Scientist: The target is a MarR family protein from Pseudomonadota, possibly just one domain of it, and the binder is a nanobody.

Target sequence: MPGIAEYLLGQTRSRVLAALLLHPEKALHVRELARLTGASAGSLHRELRGLSDAGLLLRSEVGRQVHYQANTQSPVFNDLAGLLRKTAGVARTA

Starting nanobody: QVQLVETGGGSVQAGDSLTLSCAASERISDFKIIGWYRQVPGKEREPVAALFVIGGTPNYADSVEGRFTISRDNAKNTMYLRMSSLKPEDTAVYYCAATVLTRGGRLVRYWGQGTQVTVSS

Here is the predicted structure of the unmutated complex.
Amino acid sequence: MPGIAEYLLGQTRSRVLAALLLHPEKALHVRELARLTGASAGSLHRELRGLSDAGLLLRSEVGRQVHYQANTQSPVFNDLAGLLRKTAGVARTA
Amino acid sequence: QVQLVETGGGSVQAGDSLTLSCAASERISDFKIIGWYRQVPGKEREPVAALFVIGGTPNYADSVEGRFTISRDNAKNTMYLRMSSLKPEDTAVYYCAATVLTRGGRLVRYWGQGTQVTVSS
Repeated sequence: MPGIAEYLLGQTRSRVLAALLLHPEKALHVRELARLTGASAGSLHRELRGLSDAGLLLRSEVGRQVHYQANTQSPVFNDLAGLLRKTAGVARTA
Repeated sequence: QVQLVETGGGSVQAGDSLTLSCAASERISDFKIIGWYRQVPGKEREPVAALFVIGGTPNYADSVEGRFTISRDNAKNTMYLRMSSLKPEDTAVYYCAATVLTRGGRLVRYWGQGTQVTVSS
């Protein structure tokens, strides 16, 4: 049975948010996020862009490389990180 | 409003090193992303280096990887681009850039005026 975060947010989104929001000092390339989450590159790009447009993630594109980092000044950062930490469904950073 | 002022551009020979500086009117520690872009006449401005301020993670375009280094000095309120092993194809106008999160949760990018770097064979 999926954990609370996975049920509420979906598997891909909860794993992406856990990888970035629980390690807010790390900036991750999309390829690393795909490896950590098990998501396809296409679905991951859409998720990450949507989360960035919503203000939860910072996005940097240099050349063909795109990196994401948690936006710790989002109004919901602390609440969402707390939820993800408490649900035990978190993705591990490599 | 954030003001960015580049210095350190000039003409050099292929193989030389050059360091660009960019002084900021606001504290760089409050920025989210700092970066350097370059533009060749007739082409679009392209990013060459960016740095997430928190965590200090730099990223580079493939064409400059291993040759350029982005850095900052928070005490001097200045960001840098150290360019080594310069090639004629590095000739461009270089712009520093800073991304700031506004109170409304929007990201705004500010630009410097640009400084010319010319690399001769």

Where do they meet?

Colleague: Mainly along the target's strands from L57 to Q69, and at loops around E25 and Q73. Every structure and outcome here comes from computation, not measurement. Numbering is sequential along each chain, with no antibody scheme, and all mutations are in the nanobody.

Scientist: Taking that as the working design, what does F52→S do in CDR2?

Colleague: F52 rests against the target's A27, L58, S60, H67 and Q69. The mutant is expected to be a far weaker binder. No reliable pose emerges, probably because serine cannot cover the patch that the ring buries.

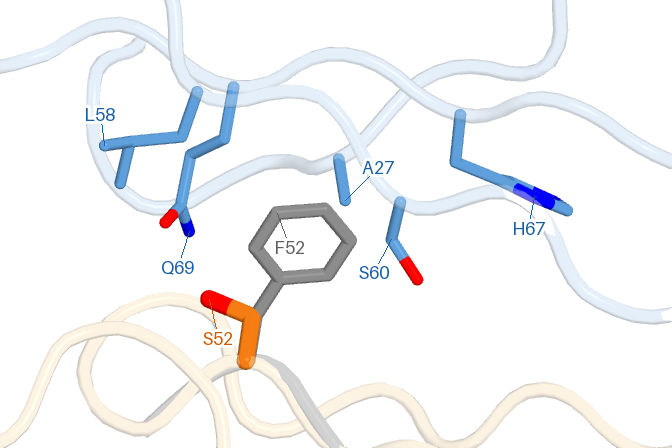
F52→S overlaid on the earlier pose near target A27, L58, S60, H67 and Q69, with the old side chain gray, the new orange and target residues blue. Each close-up shows one of several predicted models, with close polar atoms joined by dashes; the text counts only contacts that most of the models share.

Scientist: And I33→G, in CDR1?

Colleague: I33 only grazes the target's R59 and S60. Predicted affinity is much lower, with no dependable placement. Isoleucine may support the loop's shape, which flexible glycine would loosen.

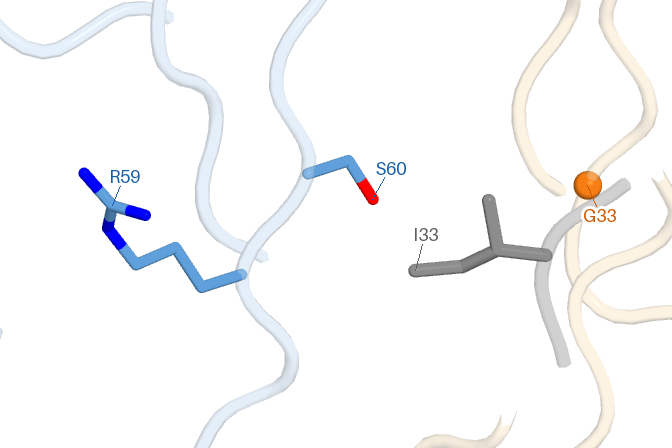
I33→G beside target R59 and S60.

Scientist: What about N59→Y, in CDR2?

Colleague: N59 lies against the target's H67 and hydrogen-bonds to it. This mutation is predicted to be very harmful. The pose is uncertain, but a bulky ring plausibly cannot reproduce the amide's bonding geometry.

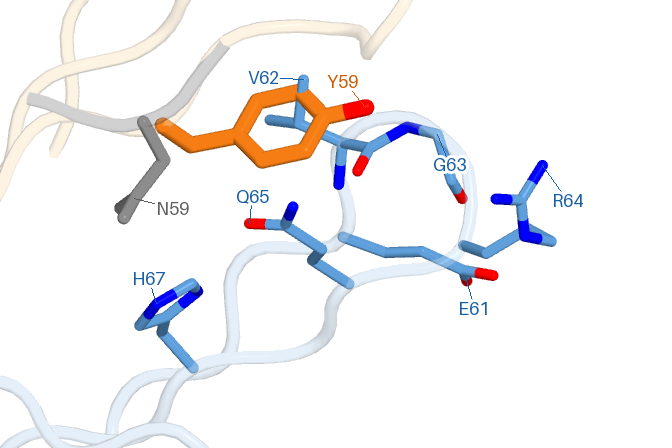
N59→Y overlaid on the earlier pose near target V62, Q65 and H67.

Scientist: Next door, P58→T?

Colleague: P58 has no consistent contact with the target. The mutant is a better predicted binder and becomes the working design. Threonine has no consistent contact either, so contacts don't explain the gain; removing proline's backbone constraint may help CDR2 settle.

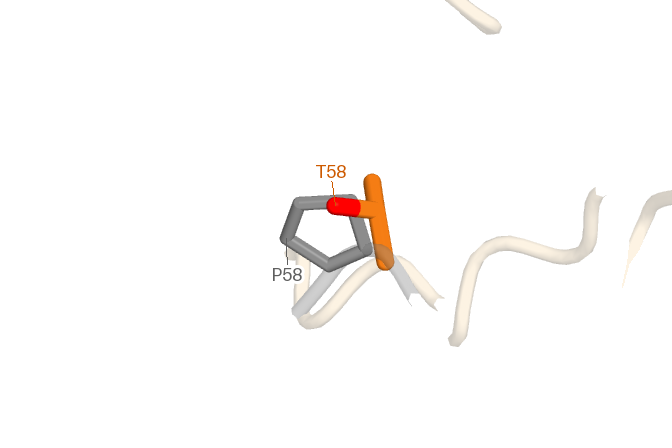
P58→T, with no target residue close enough to draw.

Scientist: How does G55→R fare in that loop?

Colleague: G55 just brushes the target's E25. Predicted affinity is far lower, and no convincing complex forms. Although arginine could in principle pair with glutamate, the loop may need glycine's small size or unusual backbone angles.

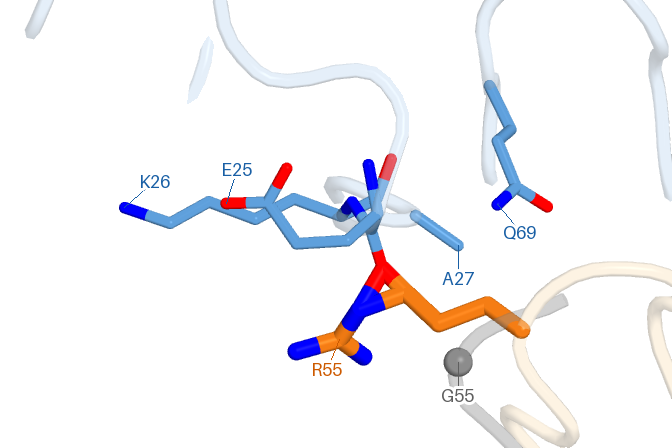
G55→R near target E25, K26, A27 and Q69.

Scientist: Suppose CDR2 takes A50→T, F52→H and G55→V together.

Colleague: A50 lightly touches the target's S60 and V62, F52 covers the patch around target H67, and G55 skims target E25. This is a much poorer predicted binder, without a trustworthy pose. A more polar ring or a crowded loop could be responsible, but the effects can't be separated.

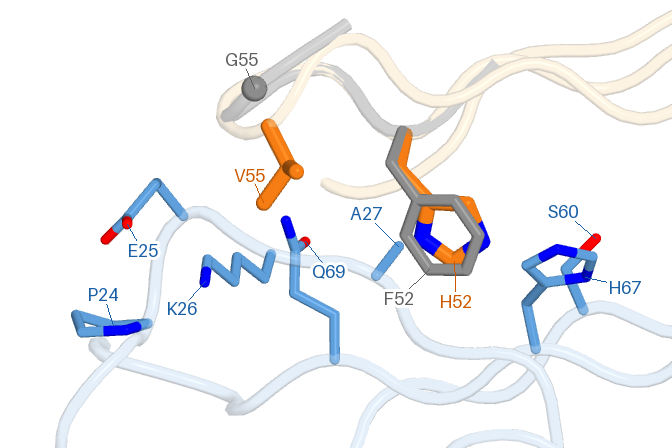
F52→H and G55→V overlaid on the earlier pose near target E25, A27, S60, H67 and Q69.

Scientist: And I54→K, G55→P and T57→K, also in CDR2?

Colleague: I54 leans on the target's E25 and makes a backbone hydrogen bond to its Q69. G55 is at the edge of that same E25, and T57 meets target A27. The combination is predicted to be very harmful, leaving the placement unresolved. Lysines may pack poorly here, or proline may distort the loop.

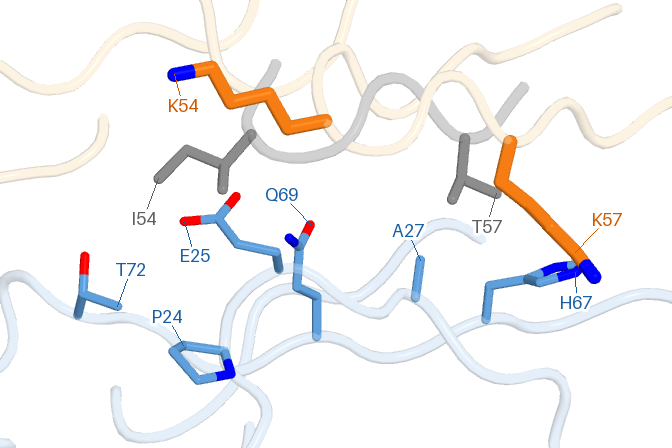
I54→K and T57→K near target E25, A27, H67 and Q69.

Scientist: Back in CDR1, what does I33→K do?

Colleague: I33 makes only glancing contact with the target's L58, R59 and S60. The mutant is expected to be a much weaker binder. Lysine does lie against target R59 and hydrogen-bond to its backbone, but that apparently cannot offset losing isoleucine's support or bringing two positive charges together.

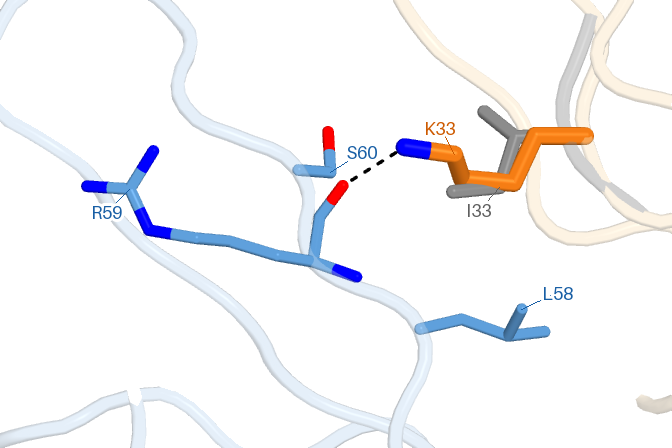
I33→K beside target L58, R59 and S60.

Scientist: What about F52→R?

Colleague: The ring spans the target's A27, L58, S60, H67 and Q69. Predicted affinity is far lower, with no settled pose. Size alone seems insufficient: a flexible, charged chain is probably a poor substitute for a flat, nonpolar face.

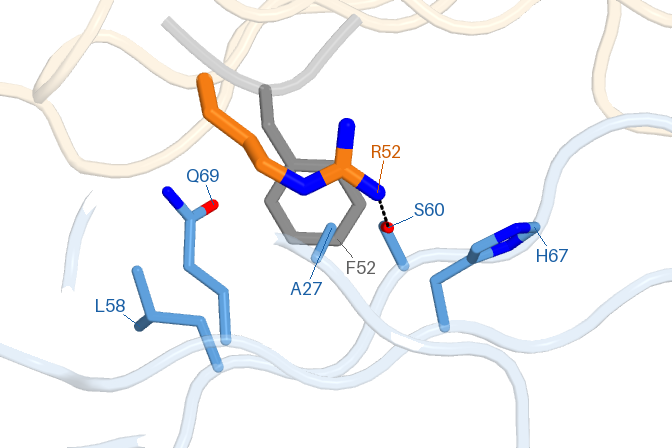
F52→R among target A27, L58, S60, H67 and Q69.

Scientist: And N59→Q?

Colleague: In the working design, N59 touches the target's V62 and H67, hydrogen-bonding to the latter. Predicted affinity is higher, so Q59 is carried forward with T58. Glutamine keeps those contacts, nestles against target S60, and adds hydrogen bonds to that serine and to the target backbone at S60 and Q65. The nanobody's I33 now also sits against S60. One extra methylene likely brings the amide within reach of more partners without tyrosine's bulk.

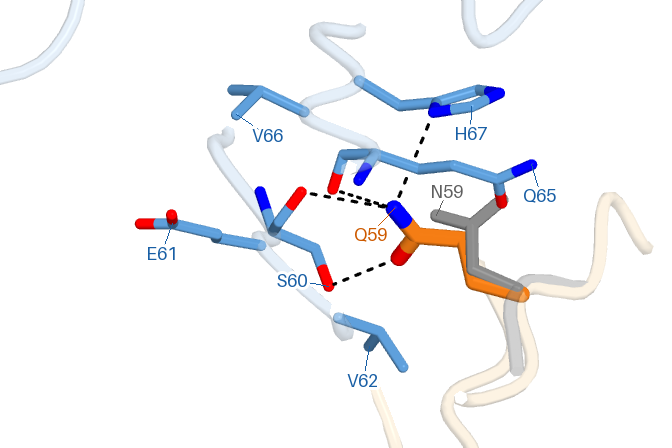
N59→Q beside target S60, V62, Q65 and H67.

Scientist: How about K32→Y and I33→V in CDR1, with L107→F in CDR3?

Colleague: K32 contacts the target's L58 and Q73, with a hydrogen bond to Q73; I33 meets target S60, and L107 target L58. The mutant is a far poorer predicted binder and cannot be placed reliably. Two new rings might crowd L58, or valine might support the loop less well.

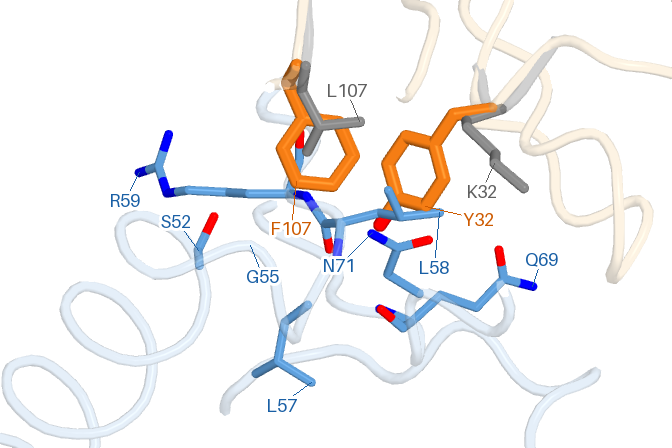
K32→Y and L107→F overlaid on the earlier pose near target L57, L58, R59 and N71.

Scientist: What does K32→N do by itself?

Colleague: K32 bridges the target's L58 and Q73. The mutation is predicted to be harmless but brings no clear gain, so lysine stays. Asparagine keeps the L58 contact and loses Q73, suggesting that this hydrogen bond is dispensable.

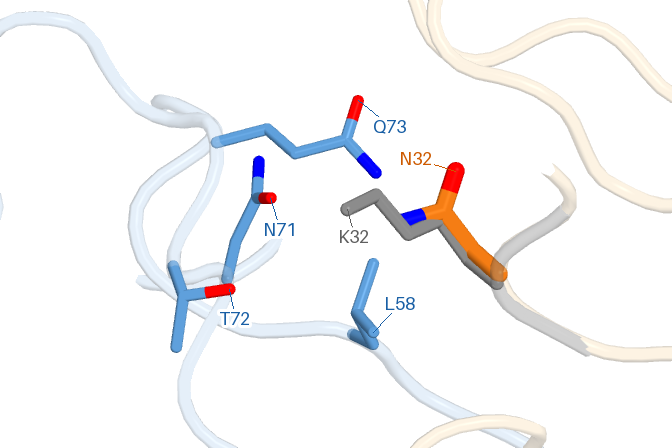
K32→N near target L58, N71, T72 and Q73.

Scientist: And F52→M, I54→L and Q59→N together?

Colleague: F52 now covers the target's A27, S60, H67 and Q69. I54 engages its E25 and Q69, while Q59 bonds to its S60, Q65 and H67. Predicted affinity is much lower. Methionine picks up target L58 but loses H67, leucine adds target P24, and both position 59 and I33 lose their hold on target S60. Losing the ring and shortening the amide are the likely costs, though neither is isolated here.

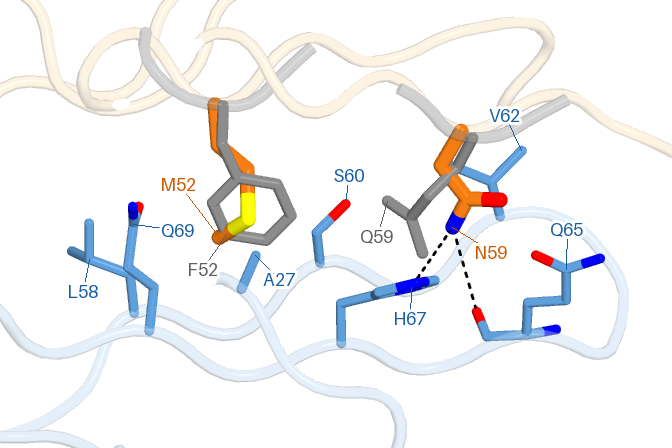
Q59→N and F52→M near target A27, S60, V62, Q65 and H67.

Scientist: What happens with F52→Y, G55→V and, in CDR3, L101→F?

Colleague: F52 occupies the patch around target H67, G55 grazes target E25, and L101 rests on target Q73. The set is predicted to be very harmful, with no credible pose. Every mutant so far that replaces G55 fares badly, so valine is a suspect, and neither new ring can be judged separately.

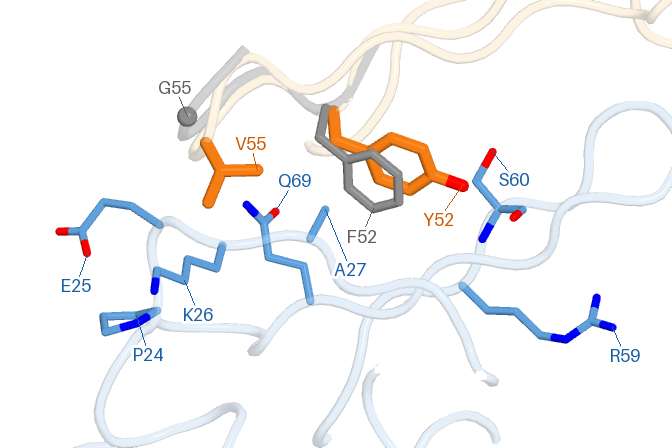
F52→Y and G55→V overlaid on the earlier pose near target E25, A27, S60 and Q69.

Scientist: And G55→H alone?

Colleague: Glycine scarcely reaches the target's E25. The mutant is expected to be a far weaker binder, and its position is undetermined. As with arginine, the loop probably cannot accommodate a side chain here.

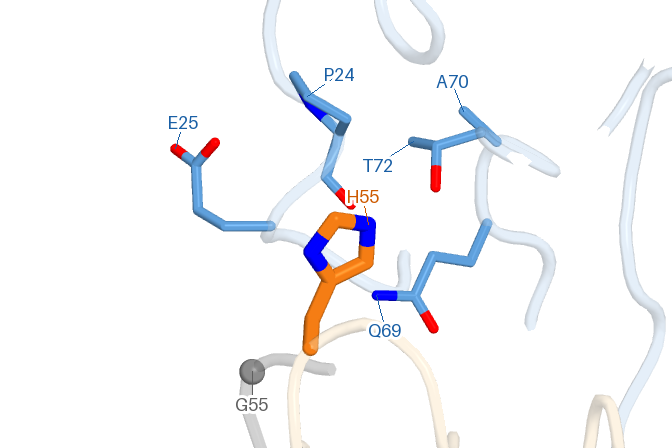
G55→H near target P24, E25, Q69 and T72.

Scientist: What about D30→N in CDR1, with I54→L and L101→Y?

Colleague: D30 has no lasting target contact, I54 engages the target's E25 and Q69, and L101 touches its Q73. The mutant is expected to be a stronger binder, and all three mutations enter the working design. N30 brushes target Q73, L54 keeps isoleucine's contacts and adds target P24, and Y101 spreads across target N71, Q73 and S74. Broader packing on both target loops may explain the gain, but no single mutation can take the credit.

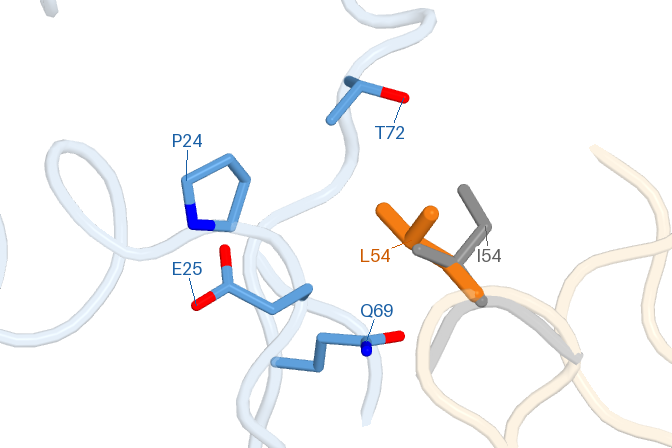
I54→L beside target P24, E25, Q69 and T72.

Scientist: And K32→R?

Colleague: K32 still lies against the target's L58 and Q73 and hydrogen-bonds to Q73. Predicted affinity is about unchanged, so the working design keeps lysine. Arginine retains those contacts and adds a hydrogen bond to target T72, while the nanobody's N30 gains a backbone hydrogen bond to Q73. Such bonds may do little more than replace bonds to water.

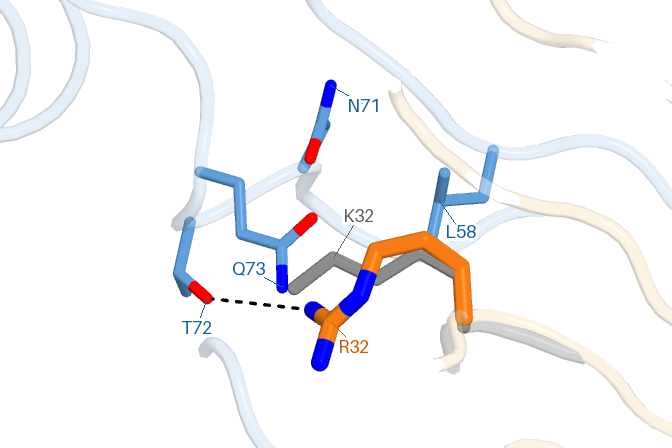
K32→R near target L58, N71, T72 and Q73.

Scientist: Which design comes out best overall?

Colleague: The one carrying D30→N, I54→L, P58→T, N59→Q and L101→Y. It is a far better predicted binder than the start, with a confidently modelled interface.

Its sequence: QVQLVETGGGSVQAGDSLTLSCAASERISNFKIIGWYRQVPGKEREPVAALFVLGGTTQYADSVEGRFTISRDNAKNTMYLRMSSLKPEDTAVYYCAATVYTRGGRLVRYWGQGTQVTVSS

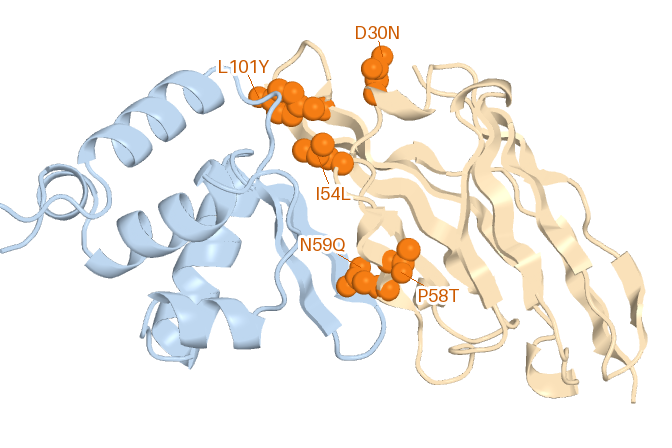
The whole final complex, with the target pale blue, the binder pale orange and side chains that differ from the start as orange spheres.

Scientist: So what does this target want from a binder?

Colleague: The predictions favor an interface centred on CDR2: phenylalanine at 52 over the target's A27, S60, H67 and Q69, and glutamine at 59 to hydrogen-bond with its strands. They also favor glycine at 55, isoleucine at 33 and threonine over proline at 58, perhaps for loop shape.

Around that core, leucine at 54 and tyrosine at 101 cover the target's loops, though their support comes only as a set with N30. The nanobody's T57, P47 and L107 meet target A27, V62 and L58 respectively, and its D62 forms a salt bridge with target R64, but none is tested alone. Position 32 accepts lysine, asparagine or arginine, all touching target L58.

The predictions argue against small or charged residues at 52, tyrosine at 59, glycine or lysine at 33, and replacing G55. A residue with little contact can still matter greatly, and extra hydrogen bonds need not raise predicted affinity.